# Mutating a minibinder against the toxin RelE

The target is the addiction module toxin RelE from Bacillota, possibly a single domain of it: MNKITFESYKRKNGHDEFIEWIQKLPKKDSAKLLRIIKETEVNGMLVAQRLKWVKKIDTNLYELRSKVGSNIQRAIYFHVVNGRYVITHGFTKKNAKTPLHEIEHAKEIRKEWYNHEN

The starting binder has 68 residues: MTKEERQKIIQKIIDYLDKHGAMLQKNSDGTVYVIPNPFFPDRPPPSPEQKKTFDELAKIYEILDKLD

This is the structural model for those sequences.
Amino acid sequence: MNKITFESYKRKNGHDEFIEWIQKLPKKDSAKLLRIIKETEVNGMLVAQRLKWVKKIDTNLYELRSKVGSNIQRAIYFHVVNGRYVITHGFTKKNAKTPLHEIEHAKEIRKEWYNHEN
Amino acid sequence: MTKEERQKIIQKIIDYLDKHGAMLQKNSDGTVYVIPNPFFPDRPPPSPEQKKTFDELAKIYEILDKLD
Repeated sequence: MNKITFESYKRKNGHDEFIEWIQKLPKKDSAKLLRIIKETEVNGMLVAQRLKWVKKIDTNLYELRSKVGSNIQRAIYFHVVNGRYVITHGFTKKNAKTPLHEIEHAKEIRKEWYNHEN
Repeated sequence: MTKEERQKIIQKIIDYLDKHGAMLQKNSDGTVYVIPNPFFPDRPPPSPEQKKTFDELAKIYEILDKLD
């Protein structure tokens, strides 16, 4: 009941932006981000926050954070109910702050998720 | 009420709760209640007035969730 889970948004046509992006990453980068996601599910948000794996970026928008050398990966997510967290998409970060267009993209996906049966 | 209208209300409830360091939980029997958002471990407990608002929002969510 109090277990948390991450899922990525999958459109009705089967398109999953996060999965498609992660499949194009270098193997070490994708493996690290997926491990951070899994460890967050296992250990909970408090531990993930203490380890700096997650950060709040806007109202009900958060990011998962991963780094391999100089390669910085982010995945934006939001919460719904029952410890369900939905990943909107991922991106490679080039500066210290999450770009505004990535936040806006995540809000578009979240609105899409709310407007469809999930 | 349309499905679109229902989903807009649900999003507003979740956003309001998130702004106040809270989120929704659902029991196996379908009843809904508010819990602290674990992302904010140091946030103080809600005031009695805020708790009343949270409880009302959880009841609204519960009703809307059952309208499918």

The binder's first helix lies against target Y114, V80 and T59 and reaches a polar cluster of target K56, N60, Y62 and H79. Its first strand runs beside target V81 and N82, and a loop covers the area around target M45, L46 and Q49.

All structures and binding outcomes here come from computation, not measurement. Each step mutates the parent sequence, meaning the best binder so far.

## 1. Positions 14 and 24

Binder I14, in the first helix, rests on target V80 and Y114, while L24, in the first strand, touches target V81 and pairs backbones with N82. Does I to L at position 14, with L to F at position 24, compromise binding?

Prediction: Yes, severely. No reliable bound arrangement emerges. Shape may matter at these hydrophobic contacts, but neither mutation can be blamed individually.

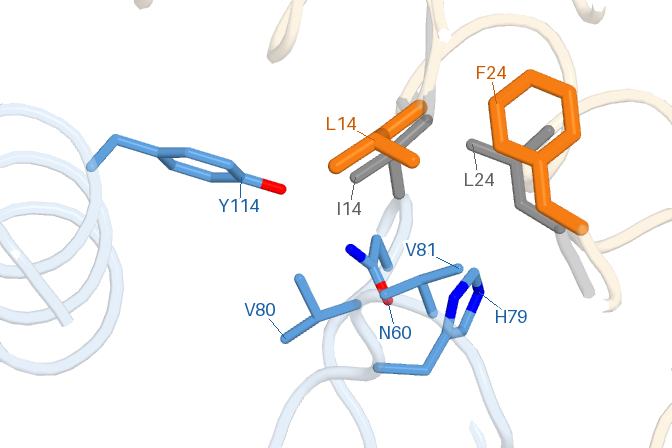
I to L at position 14 and L to F at position 24, overlaid on the parent pose (old side chains gray, new orange), with target V80, V81 and Y114 in blue. Throughout, dashed lines are the polar contacts of just the one model drawn; only those that persist from model to model count as bonds in the text.

## 2. Position 26

Binder K26, in the first strand, makes a backbone hydrogen bond to target N82. Does K to M at position 26 favor binding or disfavor it?

Prediction: It strongly disfavors it. The bond survives, and binder D18 stops packing against target H79, which hardly explains so large a drop.

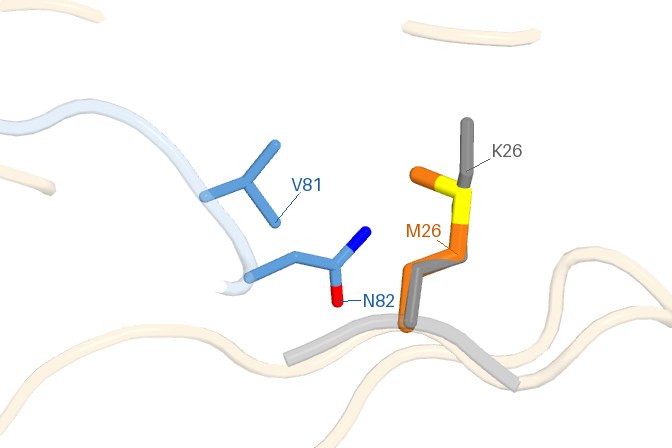
K to M at position 26, beside target V81 and N82.

## 3. Position 39

Binder loop residue F39 lies against target Q49, V54, K55, K56 and Y62, with a backbone hydrogen bond to Q49. True or false: F to A at position 39 would favor binding.

Prediction: False; it would disfavor binding. Alanine only grazes target M45, L46 and Q49, and is probably too small to pack usefully.

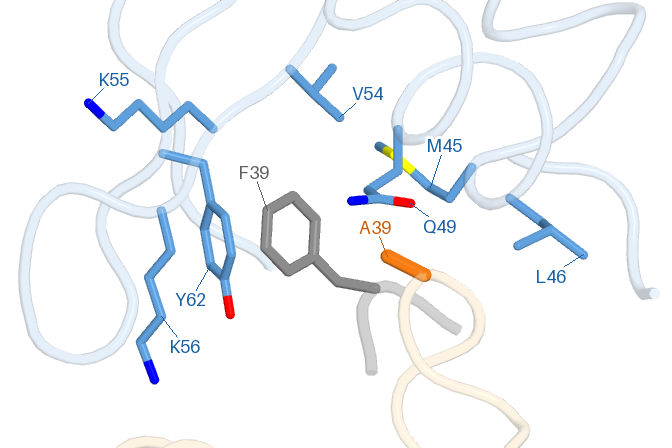
F to A at position 39, among target M45, Q49, K56 and Y62.

## 4. Position 18

Binder D18, in the first helix, forms a salt bridge with target K56 and hydrogen bonds to Y62, H79 and the N60 backbone. Does D to Q at position 18 compromise binding?

Prediction: Yes, severely. The binder cannot be placed with confidence. Longer, uncharged glutamine presumably cannot reproduce this network.

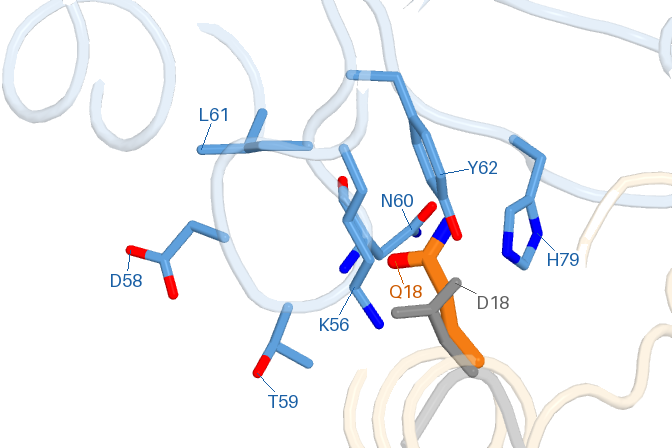
D to Q at position 18, overlaid on the parent pose near target K56, N60, Y62 and H79.

## 5. Positions 26 and 40

Binder K26 bonds to target N82, and binder loop residue F40 leans on target K56. Does K to V at position 26, with F to W at position 40, favor binding or disfavor it?

Prediction: It disfavors it. Both contacts persist and valine also touches target V81, while binder K19 leaves target T59. The cause is unclear.

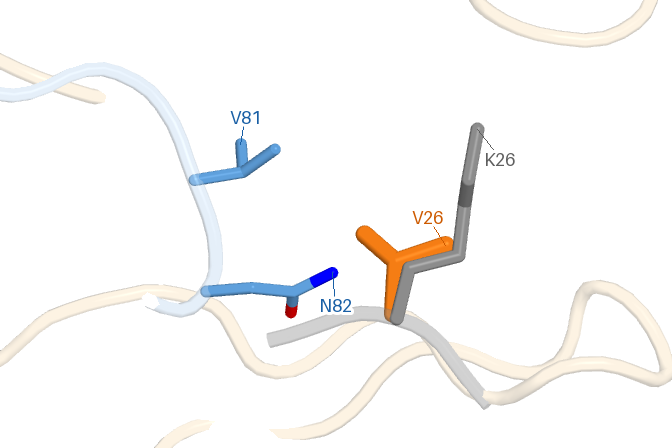
K to V at position 26, beside target V81 and N82.

## 6. Position 39

Binder F39 spans target Q49, V54, K55, K56 and Y62. True or false: relative to the parent sequence, F to V at position 39 would favor binding.

Prediction: True, and V39 joins the parent sequence. Valine trades those contacts for packing against target M45. A compact, branched side chain may seat the loop better than a ring while offering more hydrophobic surface than alanine.

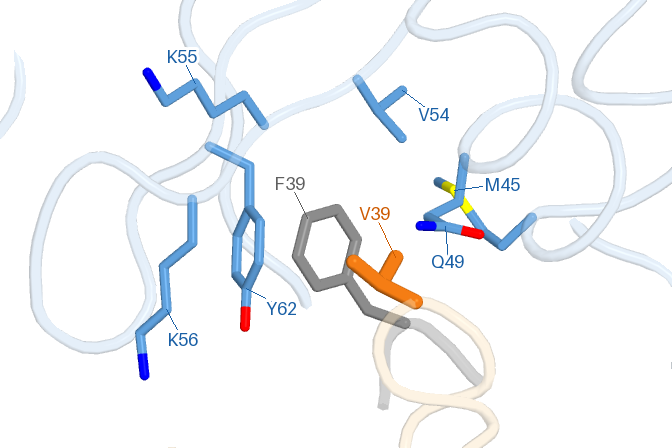
F to V at position 39, among target M45, Q49, V54 and Y62.

## 7. Position 35

Binder I35, in the second strand, has no consistent target contact. Does I to M at position 35 compromise binding?

Prediction: It doesn't; it strengthens it, and M35 is carried forward. Methionine brushes target N2, and binder Q25 gains a hydrogen bond to the target G83 backbone. Its flexible length may help it reach the target's N-terminus.

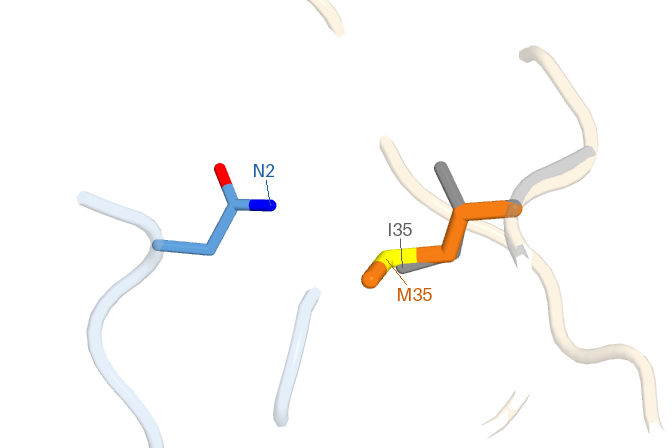
I to M at position 35, near target N2.

## 8. Positions 7 and 10

In the binder's first helix, Q7 rests on target Y114 and I10 skims it. Does Q to N at position 7, with I to K at position 10, favor binding or disfavor it?

Prediction: It disfavors it. Both contacts remain and asparagine adds a hydrogen bond to the target Y114 backbone, but binder K26 loses its bond to target N82. That may be a poor trade, though neither mutation is isolated.

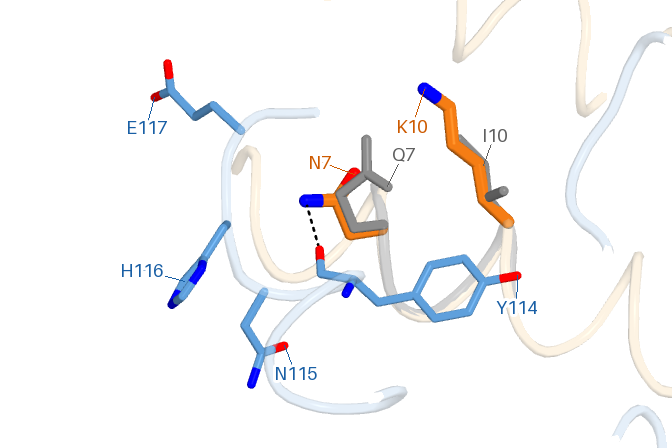
Q to N at position 7 and I to K at position 10, near target Y114 and E117.

## 9. Positions 14 and 40

Binder I14 touches target V80 and Y114, and binder F40 touches target K56. True or false: I to A at position 14, with F to Y at position 40, would favor binding.

Prediction: False; it would greatly disfavor binding. No dependable complex results. Lost bulk at position 14 or the added hydroxyl at position 40 could be responsible.

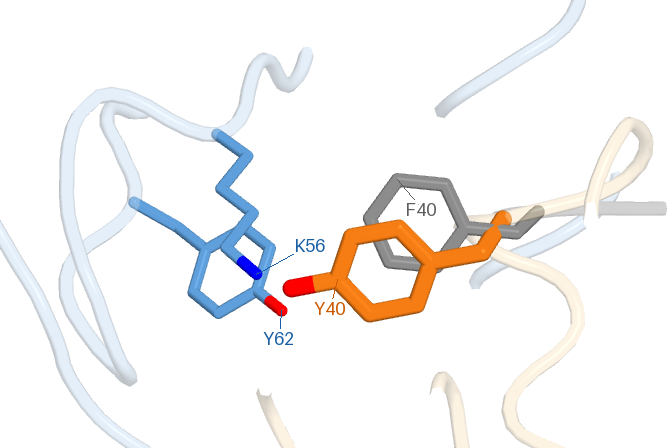
F to Y at position 40, overlaid on the parent pose near target K56 and Y62.

## 10. Position 38

Binder loop residue P38 sits against target M45. Does P to W at position 38 compromise binding?

Prediction: Yes, severely. The binder's placement becomes uncertain. Proline probably sets the loop's shape, and tryptophan both removes that restraint and adds considerable bulk.

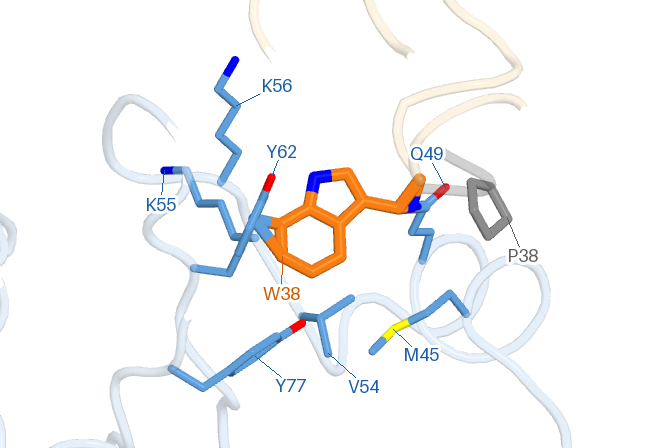
P to W at position 38, with target M45, Q49, Y62 and Y77.

## 11. Position 11

Binder Q11, in the first helix, lies against target Y114. Does Q to M at position 11 favor binding or disfavor it?

Prediction: It disfavors it. Methionine keeps the contact, but binder Q25 loses hydrogen bonds to the backbone of target N82 and G83, so the cost may be indirect.

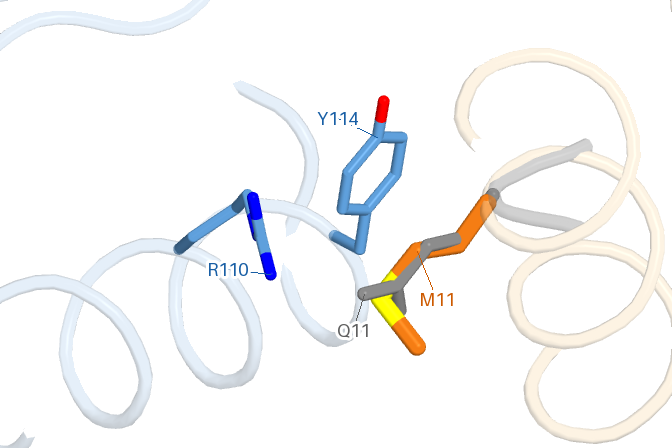
Q to M at position 11, near target R110 and Y114.

## 12. Positions 18 and 40

Binder D18 engages target K56, N60, Y62 and H79, and binder F40 also touches that lysine. True or false: D to Y at position 18, with F to L at position 40, would favor binding.

Prediction: False; it would greatly disfavor binding. No convincing bound structure appears. A large, neutral ring likely disrupts the polar network, although leucine may contribute too.

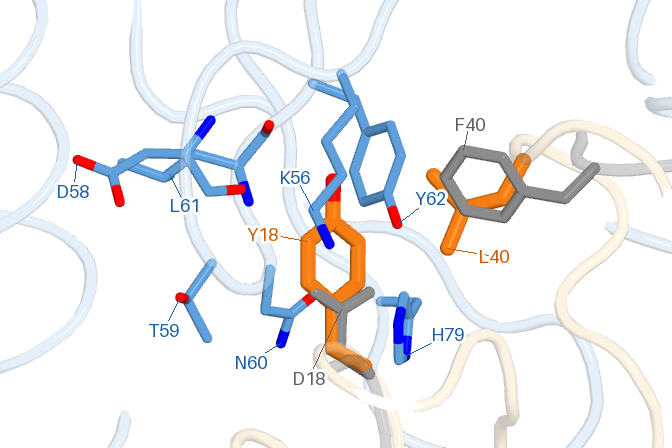
D to Y at position 18 and F to L at position 40, overlaid on the parent pose near target K56, Y62 and H79.

## 13. Positions 19 and 26

Binder K19, in the first helix, touches target T59, while binder K26 touches and bonds to target N82. Does K to E at position 19, with K to M at position 26, compromise binding?

Prediction: It doesn't; it strengthens it, and both mutations enter the parent sequence. Those contacts remain, and glutamate adds a salt bridge to target K56 and a hydrogen bond to T59, although binder Q25 loses its bonds to the target backbone. Since M26 alone fares badly in step 2, the new charge pairing is the likelier cause, but E19 is not tested alone.

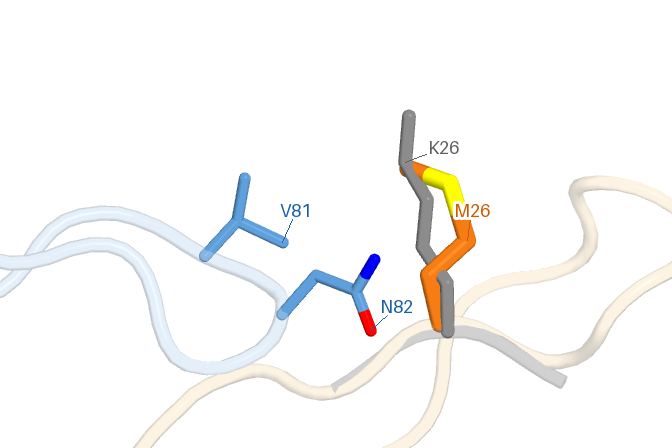
K to M at position 26, with target V81 and N82.

## 14. Positions 23 and 53

Binder M23, in the first strand, nestles against target H79 and Y85, whereas T53, in the binder's second helix, makes no lasting target contact. Does M to Q at position 23, with T to E at position 53, favor binding or disfavor it?

Prediction: It strongly disfavors it. Glutamine exchanges packing for a hydrogen bond to target Y85, and glutamate finds no steady target partner. Binder Q7 and D18 lose packing against target N118 and H79, respectively, suggesting a looser fit.

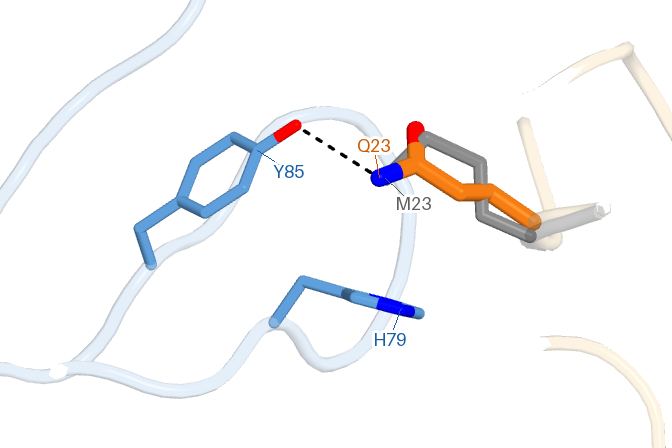
M to Q at position 23, beside target H79 and Y85.

## 15. Position 23

Binder M23 again starts against target H79 and Y85. True or false: M to Q at position 23 alone would favor binding.

Prediction: False; it would disfavor binding. Glutamine touches target H79 and bonds to Y85, but binder D18 and P41 lose packing against target H79 and Q49, respectively. The two rings seem to prefer a nonpolar neighbor. The drop is smaller than in step 14, implying that binder E53 adds a cost there.

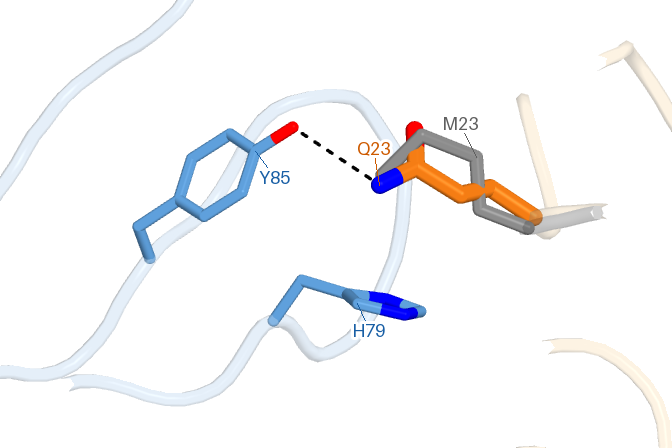
M to Q at position 23, with target H79 and Y85.

## 16. Position 14

Binder I14 now rests on target V80. Does I to D at position 14 compromise binding?

Prediction: Yes, severely. No reliable complex emerges, plausibly because burying a charge against valine is costly.

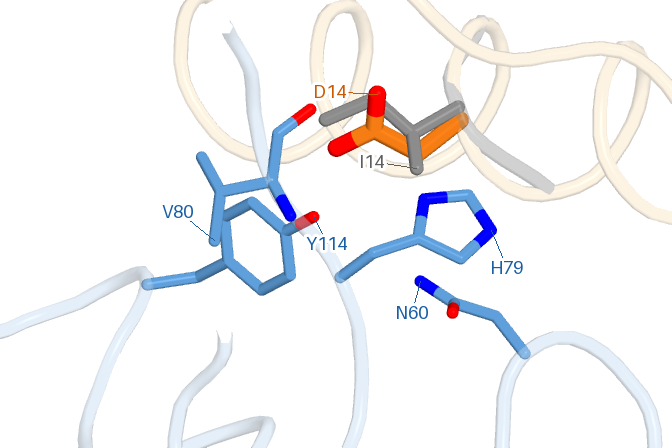
I to D at position 14, overlaid on the parent pose near target V80 and Y114.

## 17. Position 14

Binder I14 covers target V80. Does I to A at position 14 favor binding or disfavor it?

Prediction: It strongly disfavors it. The bound arrangement is again uncertain, and alanine probably leaves a gap. This mutation alone could account for step 9.

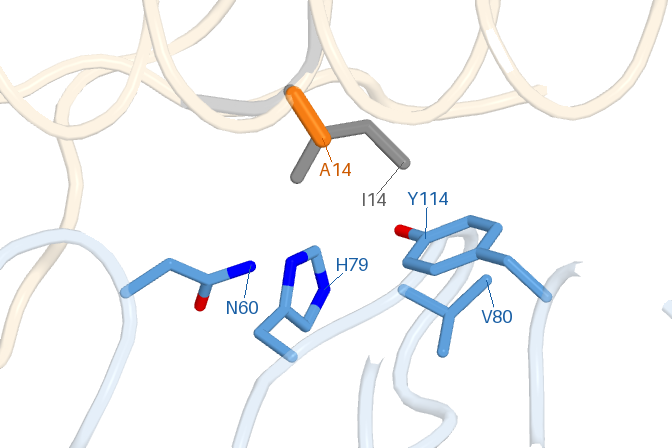
I to A at position 14, near target H79, V80 and Y114.

## 18. Position 40

Binder F40 leans on target K56. True or false: F to Q at position 40 would favor binding.

Prediction: False; it would disfavor binding. Glutamine keeps that contact and bonds to target Y62, but the loop's contacts shift and binder E19 loses its salt bridge to target K56. The phenyl ring may help position that lysine.

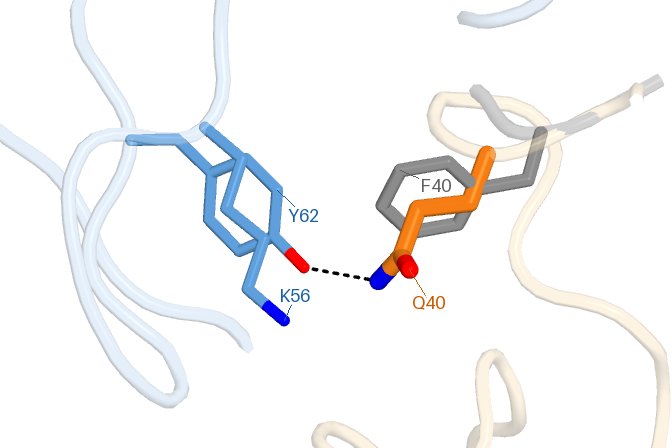
F to Q at position 40, beside target K56 and Y62.

## What RelE wants from a binder

The best design overall is: MTKEERQKIIQKIIDYLDEHGAMLQMNSDGTVYVMPNPVFPDRPPPSPEQKKTFDELAKIYEILDKLD

It carries K to E at position 19, K to M at position 26, I to M at position 35 and F to V at position 39. It is predicted to bind far better than the starting binder, with a confidently modelled interface.

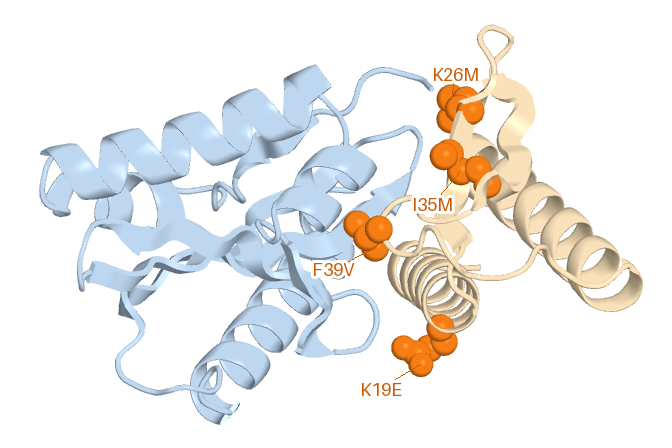
The final complex, with the target pale blue, the binder pale orange and the mutated side chains as orange spheres.

The predictions favor two anchors on the binder's first helix: isoleucine at position 14 against target V80, and a short, acidic aspartate at position 18 among target K56, N60, Y62 and H79. Glutamate at position 19, favored together with methionine at 26, gives target K56 another acidic partner.

Elsewhere they favor methionine at binder position 23 against target H79 and Y85, and at 35 against target M1. The binder loop does best with proline at 38 and valine at 39 on target M45, and phenylalanine at 40 on target K56.

They argue against shrinking or charging position 14, removing the charge at 18, tryptophan at 38 and alanine at 39. They also disfavor glutamine at 23 or 40, where a new hydrogen bond apparently does not repay the loss of a hydrophobic side chain.